Mutating a minibinder against a UpxY family antiterminator

The target was a UpxY family transcription antiterminator from Calditrichota, possibly a single domain of it.

Target sequence: MEKWYVLYTRPRHEKKVRDGLIEKNIEVFLPLLTKTLVYKNRKKKSEVPLFNSYLFARFDYKNRFTILETHGVIKLVNFKGVPGVVPEWQIESLRKMLENPESLMLESYFKQGDLVEVVQGPFKGMRGTVVNRKGETRLLITIDGIMQTVSVEIDADNVEAVKQEMPA

Starting binder sequence: SAYAKFLAFLYNNIPNSEARMYMFFAFNFGVENGLTEEKRKEYEKILREEFGLSDEKIKKFMEILDEAVKEKQ

Backbone model:
Amino acid sequence: MEKWYVLYTRPRHEKKVRDGLIEKNIEVFLPLLTKTLVYKNRKKKSEVPLFNSYLFARFDYKNRFTILETHGVIKLVNFKGVPGVVPEWQIESLRKMLENPESLMLESYFKQGDLVEVVQGPFKGMRGTVVNRKGETRLLITIDGIMQTVSVEIDADNVEAVKQEMPA
Amino acid sequence: SAYAKFLAFLYNNIPNSEARMYMFFAFNFGVENGLTEEKRKEYEKILREEFGLSDEKIKKFMEILDEAVKEKQ
């Protein structure tokens, strides 16, 4: 009976192991998070493993040798008090969440009180403070203008965190 | 959603991938089955003793898990 297991891999071999297992007709799942990196005022999207050195593979335990001999695989994982078998619904839930990464990006980058700079749209170049989240992809921010303070709802993709030497 | 908060929490606060994987199993087990006080204490102990998480991080994780359990209702 096939079950989902967790594989521990050599560092930075997650994608290589995924591809090697796919070539062996083994169903695999490598959870990747699309991260927007800021580099010299440019945004660059990168896919990074959610669990560095780990991925999931579906196989019958009696066939584990084929998996273990795959280049980059170190071991099957079993944690104390937590089984190394992952139920199908956990895999499906993680897939579903990663298909909608905007809420993960929002939770990752922006919290109430964060200083942000608007990088797209009609408020480009202005700085504001995050008041709260509006749905899954939008922020309510307060922008302090020359003569007034305004609150605007803006797409999280249109702001960037402002770096501070000593964050508040 | 609580699940989105959980994944963001892991990404931002838990650099140890082994700890992340353990917390992934613990979180999803609690959502599926509910979280007894015995199981809560087990998770807190392992997170503190085996993975060295601060009490602050453990408390935050448990808050997110409690929220997720409520959302399943």

All structures and binding changes described here were computed predictions, not laboratory measurements.

The first candidate carried N28S, in the binder's second helix, where Asn28 lay against the target's Trp89 and Gln90. It was predicted to bind more tightly and became the current lead. Ser28 touched only Gln90, but binder Tyr3 and Phe24 gained contacts with that same residue. The smaller side chain may have let its neighbors settle closer.

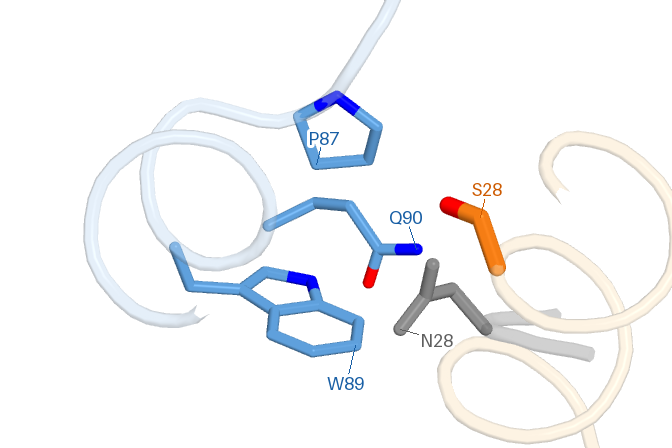
N28S near target Pro87, Trp89 and Gln90, with the old side chain in gray, the new one in orange and target residues in blue. Each close-up shows one of several predicted models, with close polar atoms joined by dashes; only those that persist from model to model count as bonds in the text.

S28R replaced that serine, which rested on target Gln90, with a long, charged side chain. Predicted binding was weaker, so serine stayed. Arg28 reached the target's Pro87, Trp89 and Gln90 and hydrogen-bonded to the Val85 backbone, but binder Met21 lost contact with target Phe56. The extra bulk perhaps disturbed packing deeper in the interface.

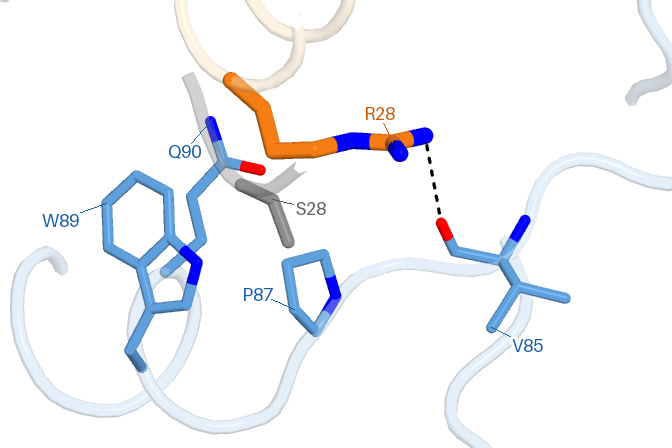
S28R beside target Val85, Pro87, Trp89 and Gln90.

Y11E changed a first-helix tyrosine that touched target Leu33 and Lys35 and hydrogen-bonded to the lysine. The candidate scored about level with the current lead and was not kept. Glu11 still touched Leu33 and formed a salt bridge with Lys35, which may have compensated for the missing ring.

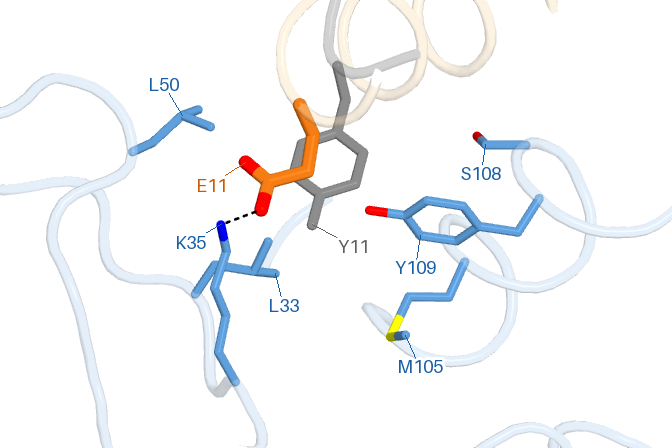
Y11E among target residues including Leu33 and Lys35.

F24E altered the second helix where Phe24 nestled among the target's Phe51, Phe56, Val86, Gln90 and Leu94. This candidate was predicted to bind far worse and was dropped. No reliable bound arrangement emerged, probably because burying a charge among mostly hydrophobic residues is costly.

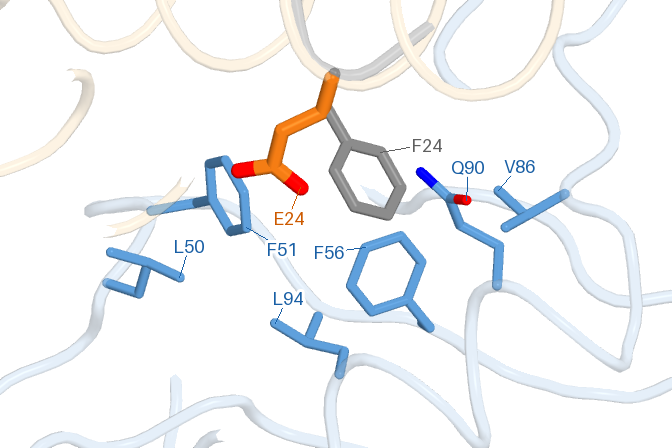
F24E laid onto the earlier design's pose, with target Phe51, Phe56, Val86, Gln90 and Leu94.

K72Y fell in the fourth helix, at a lysine with no consistent target contact. Predicted binding was stronger, and this became the current lead. Tyr72 only grazed target Trp89, while binder Phe27 gained contact with Trp89, Phe25 met target Val85, and the Phe24 backbone hydrogen-bonded to target Gln90. The benefit may therefore have been indirect.

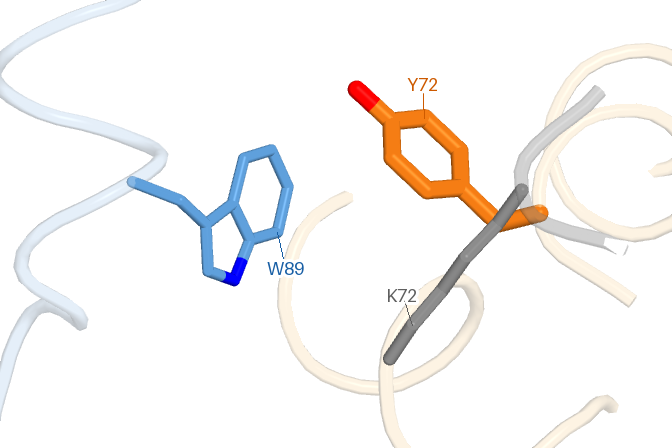
K72Y near target Trp89.

S17D modified a second-helix serine that touched target Phe51, Asn52 and Tyr54 and hydrogen-bonded to the Asn52 backbone. It scored below the current lead and was set aside. Asp17 kept the hydrogen bond but no longer touched Phe51. A charged group may be less suitable than a small hydroxyl beside these aromatic rings.

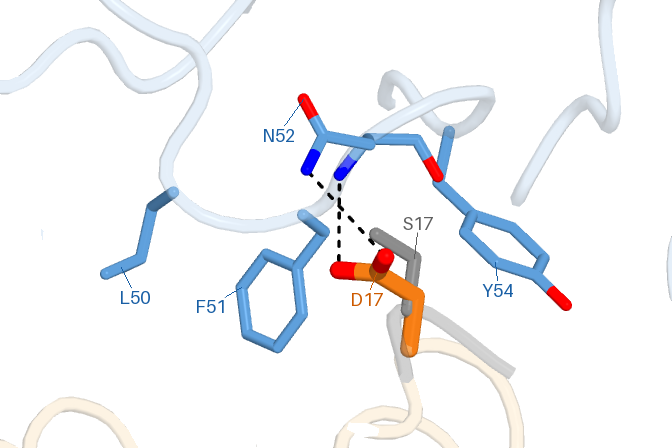
S17D beside target Leu50, Phe51, Asn52 and Tyr54.

One residue along, E18L replaced a glutamate that only brushed target Tyr54. The candidate was predicted to bind more weakly, and glutamate was retained. Leu18 did pack against target Phe79, so the contacts left the decline unexplained.

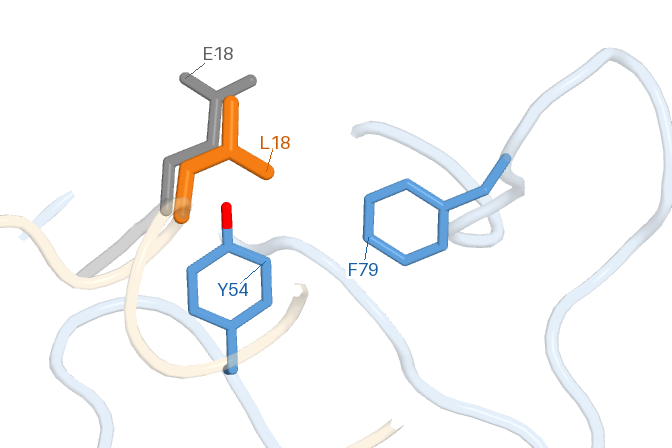
E18L with target Tyr54 and Phe79.

R20H+Y22F changed two second-helix residues. Arg20 had lain against target Phe51 and hydrogen-bonded to the Leu50 backbone, while Tyr22 had only grazed target Phe79. The pair was far inferior by the score, and neither mutation was kept. His20 still touched Phe51 and Phe22 packed against Phe79, but the hydrogen bond disappeared, as did binder Ser17's packing on target Asn52 and Met21's on target Phe56. These losses plausibly mattered, though the blame could not be divided between the mutations.

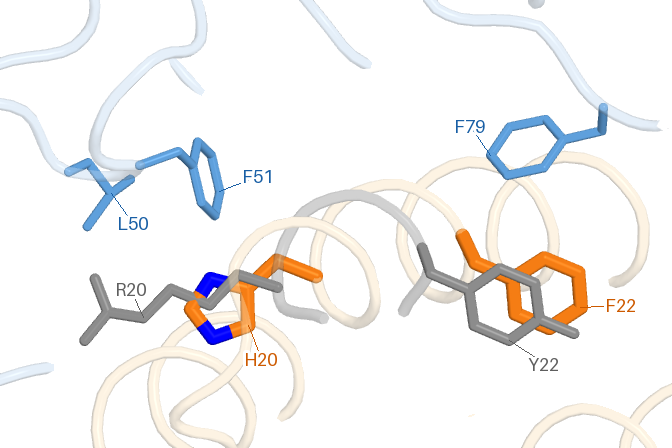
R20H+Y22F with target Leu50, Phe51 and Phe79.

A4W enlarged a first-helix alanine that sat against target Met97. Predicted binding was much weaker, and the mutation was discarded. Trp4 touched the target's Met97, Ser103 and Leu104, but binder Phe27 and Ser28 lost their respective contacts with target Trp89 and Pro87. The bulky ring may have levered the binder away there.

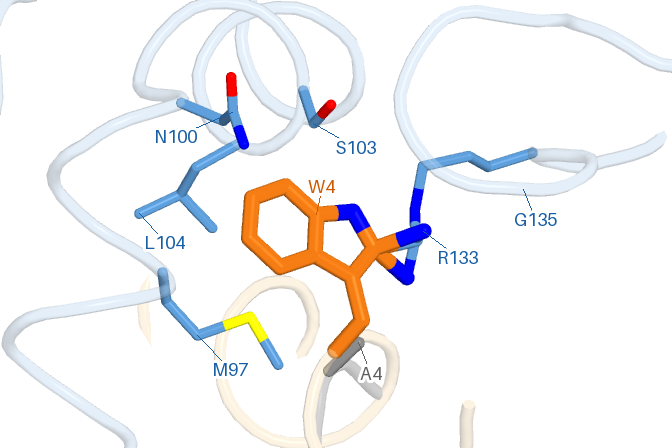
A4W among target residues including Met97, Ser103 and Leu104.

F24Q put a neutral amide in place of the ring that contacted target Phe51, Phe56, Val86, Gln90 and Leu94. It scored far below the current lead and was rejected. As with glutamate, the binder could not be placed with confidence, suggesting that charge alone had not been the problem.

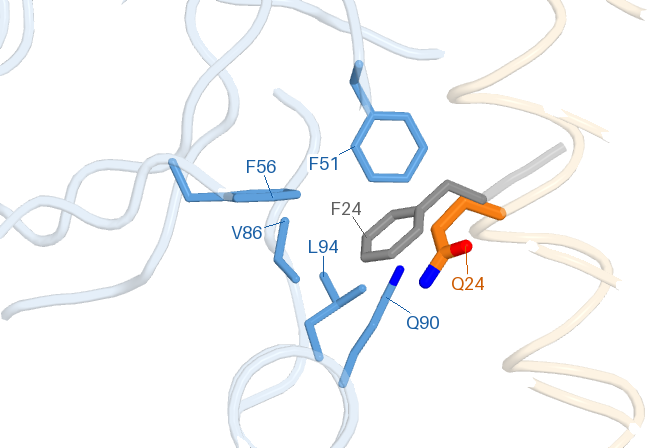
F24Q with target Phe51, Phe56, Val86, Gln90 and Leu94.

F24N tried a shorter amide in place of the same ring, within the same target pocket. It was predicted to bind far more weakly, so phenylalanine remained. Asn24 kept the backbone hydrogen bond to target Gln90 and added another from its side chain, but the hydrophobic packing was gone. All three substitutions pointed to a pocket that needs nonpolar bulk.

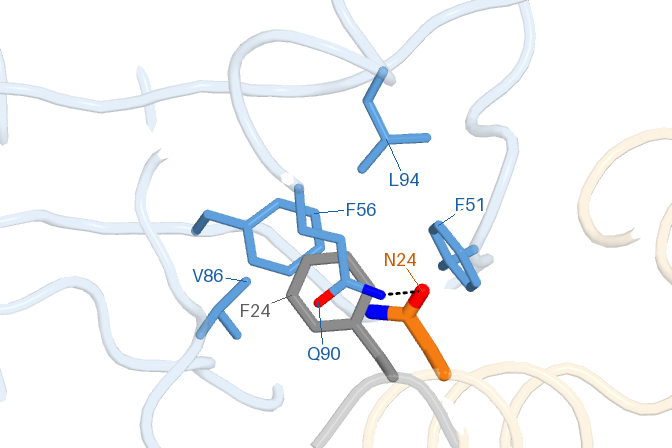
F24N with target Phe51, Phe56, Val86, Gln90 and Leu94.

K5Q changed a first-helix lysine that made no lasting target contact in the current lead. Predicted binding was essentially unchanged, and the mutation was not adopted. Gln5 merely skimmed target Glu107, consistent with a peripheral position.

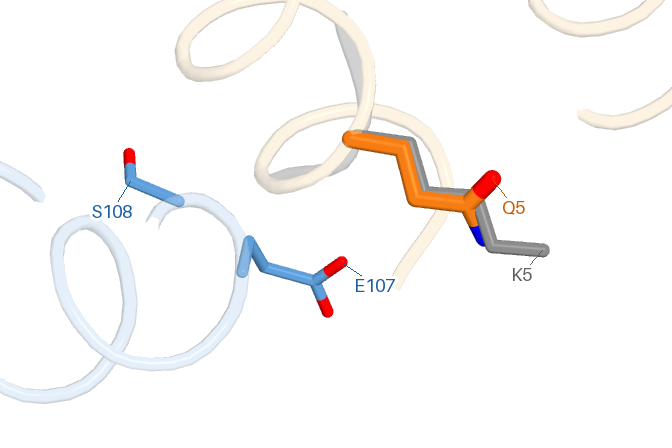
K5Q near target Glu107 and Ser108.

R20N shortened the arginine that lay on target Phe51 and hydrogen-bonded to the Leu50 backbone. The candidate was predicted to bind worse, and arginine stayed. Asn20 still touched Phe51, but the hydrogen bond and binder Ser17's packing on target Asn52 were lost, as in the candidate with histidine. Arginine's reach was probably what held it to this target loop.

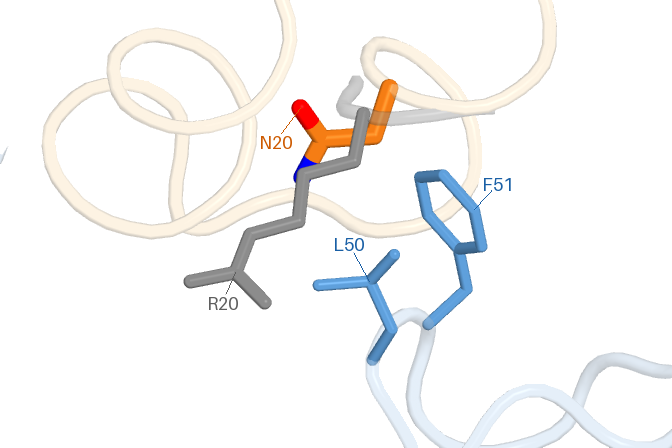
R20N beside target Leu50 and Phe51.

A4Q returned to the alanine facing target Met97. It scored about the same as the current lead and was not carried forward. Gln4 kept the Met97 contact and hydrogen-bonded to the target's Ser103 backbone. The site apparently accommodated a flexible side chain more easily than tryptophan's rigid rings, though the added bond brought no evident gain.

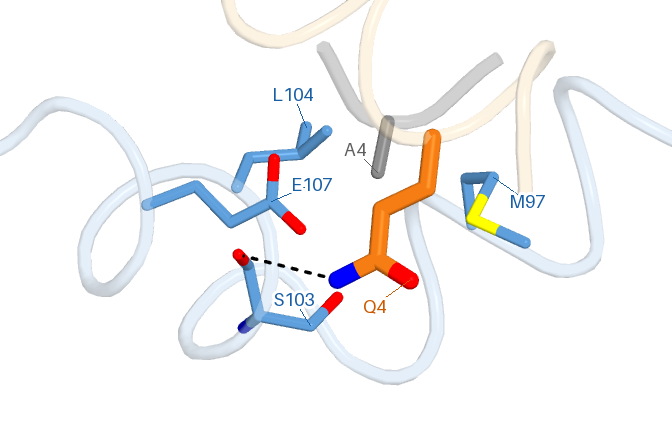
A4Q with target Met97, Ser103, Leu104 and Glu107.

Y3F removed the hydroxyl from a first-helix tyrosine that touched target Gln90, Ser93, Leu94 and Met97 and hydrogen-bonded to both the backbone and side chain of Gln90. The candidate was predicted to bind better and became the current lead. Phe3 gave up those bonds but still packed against Gln90, Ser93 and Leu94, while binder Ser28 gained contact with target Trp89. The hydroxyl's bonds may not have repaid the cost of shielding it from water.

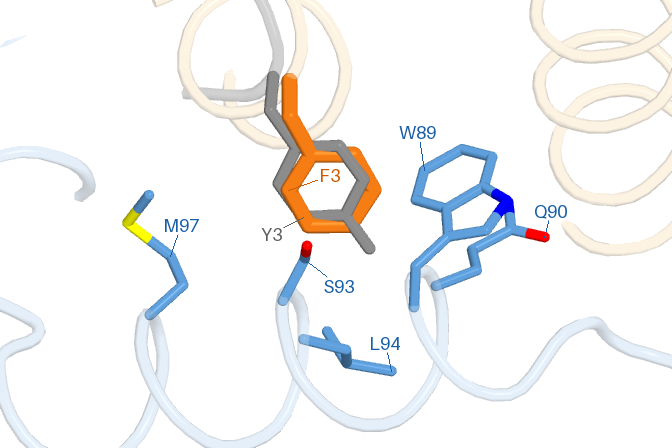
Y3F with target Trp89, Gln90, Ser93, Leu94 and Met97.

N12Y+F25W changed both main contact helices. Asn12, in the first, had touched target Ser108, and Phe25, in the second, had touched target Val6, Phe79, Gly84 and Val86. The pair was superior by the score and was kept. Tyr12 packed against target Met105, while Trp25 contacted target Phe79, Val82 and Gly84 and hydrogen-bonded to the Val85 backbone. Binder Met21, Phe24 and Ile46 also gained contacts. Tryptophan combines a broad surface with a hydrogen bond donor, which may suit this loop, but neither mutation was tested alone.

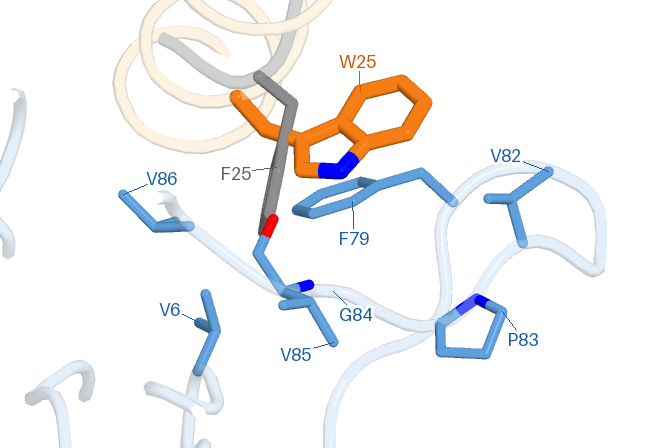
F25W among target residues including Phe79, Val82, Gly84 and Val85.

The best design overall was thus Y3F+N12Y+F25W+N28S+K72Y. It was predicted to bind far more tightly than the starting binder, with a confidently modelled interface.

Final binder sequence: SAFAKFLAFLYYNIPNSEARMYMFWAFSFGVENGLTEEKRKEYEKILREEFGLSDEKIKKFMEILDEAVKEYQ

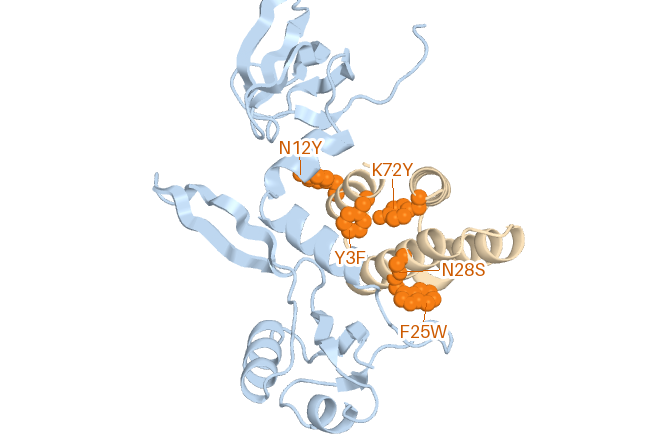
The whole final complex, with the target in pale blue, the binder in pale orange and side chains that differ from the start as orange spheres.

For this target, the predictions favored a hydrophobic center supplied by the binder's first two helices. Phe24 filled the pocket around target Phe51, Phe56, Val86 and Leu94, with Met21 packing beside it and Phe3 and Leu7 covering target Leu94 and Met97. Around that center, the predictions favored Ser17 and the long Arg20 for bonding to the backbone of the target's Leu50 to Asn52 loop, a small residue at position 28, and tyrosine at 72 near target Trp89. Tyr12 and Trp25 were favored as a pair, while positions 5 and 11 tolerated the substitutions tried.

The predictions argued most strongly against polar side chains at binder position 24 and tryptophan at 4. They also disfavored shortening Arg20, aspartate at 17, leucine at 18 and arginine at 28. Extra contacts at a mutated residue often brought no predicted gain, so each change was best judged by its effect on the whole interface.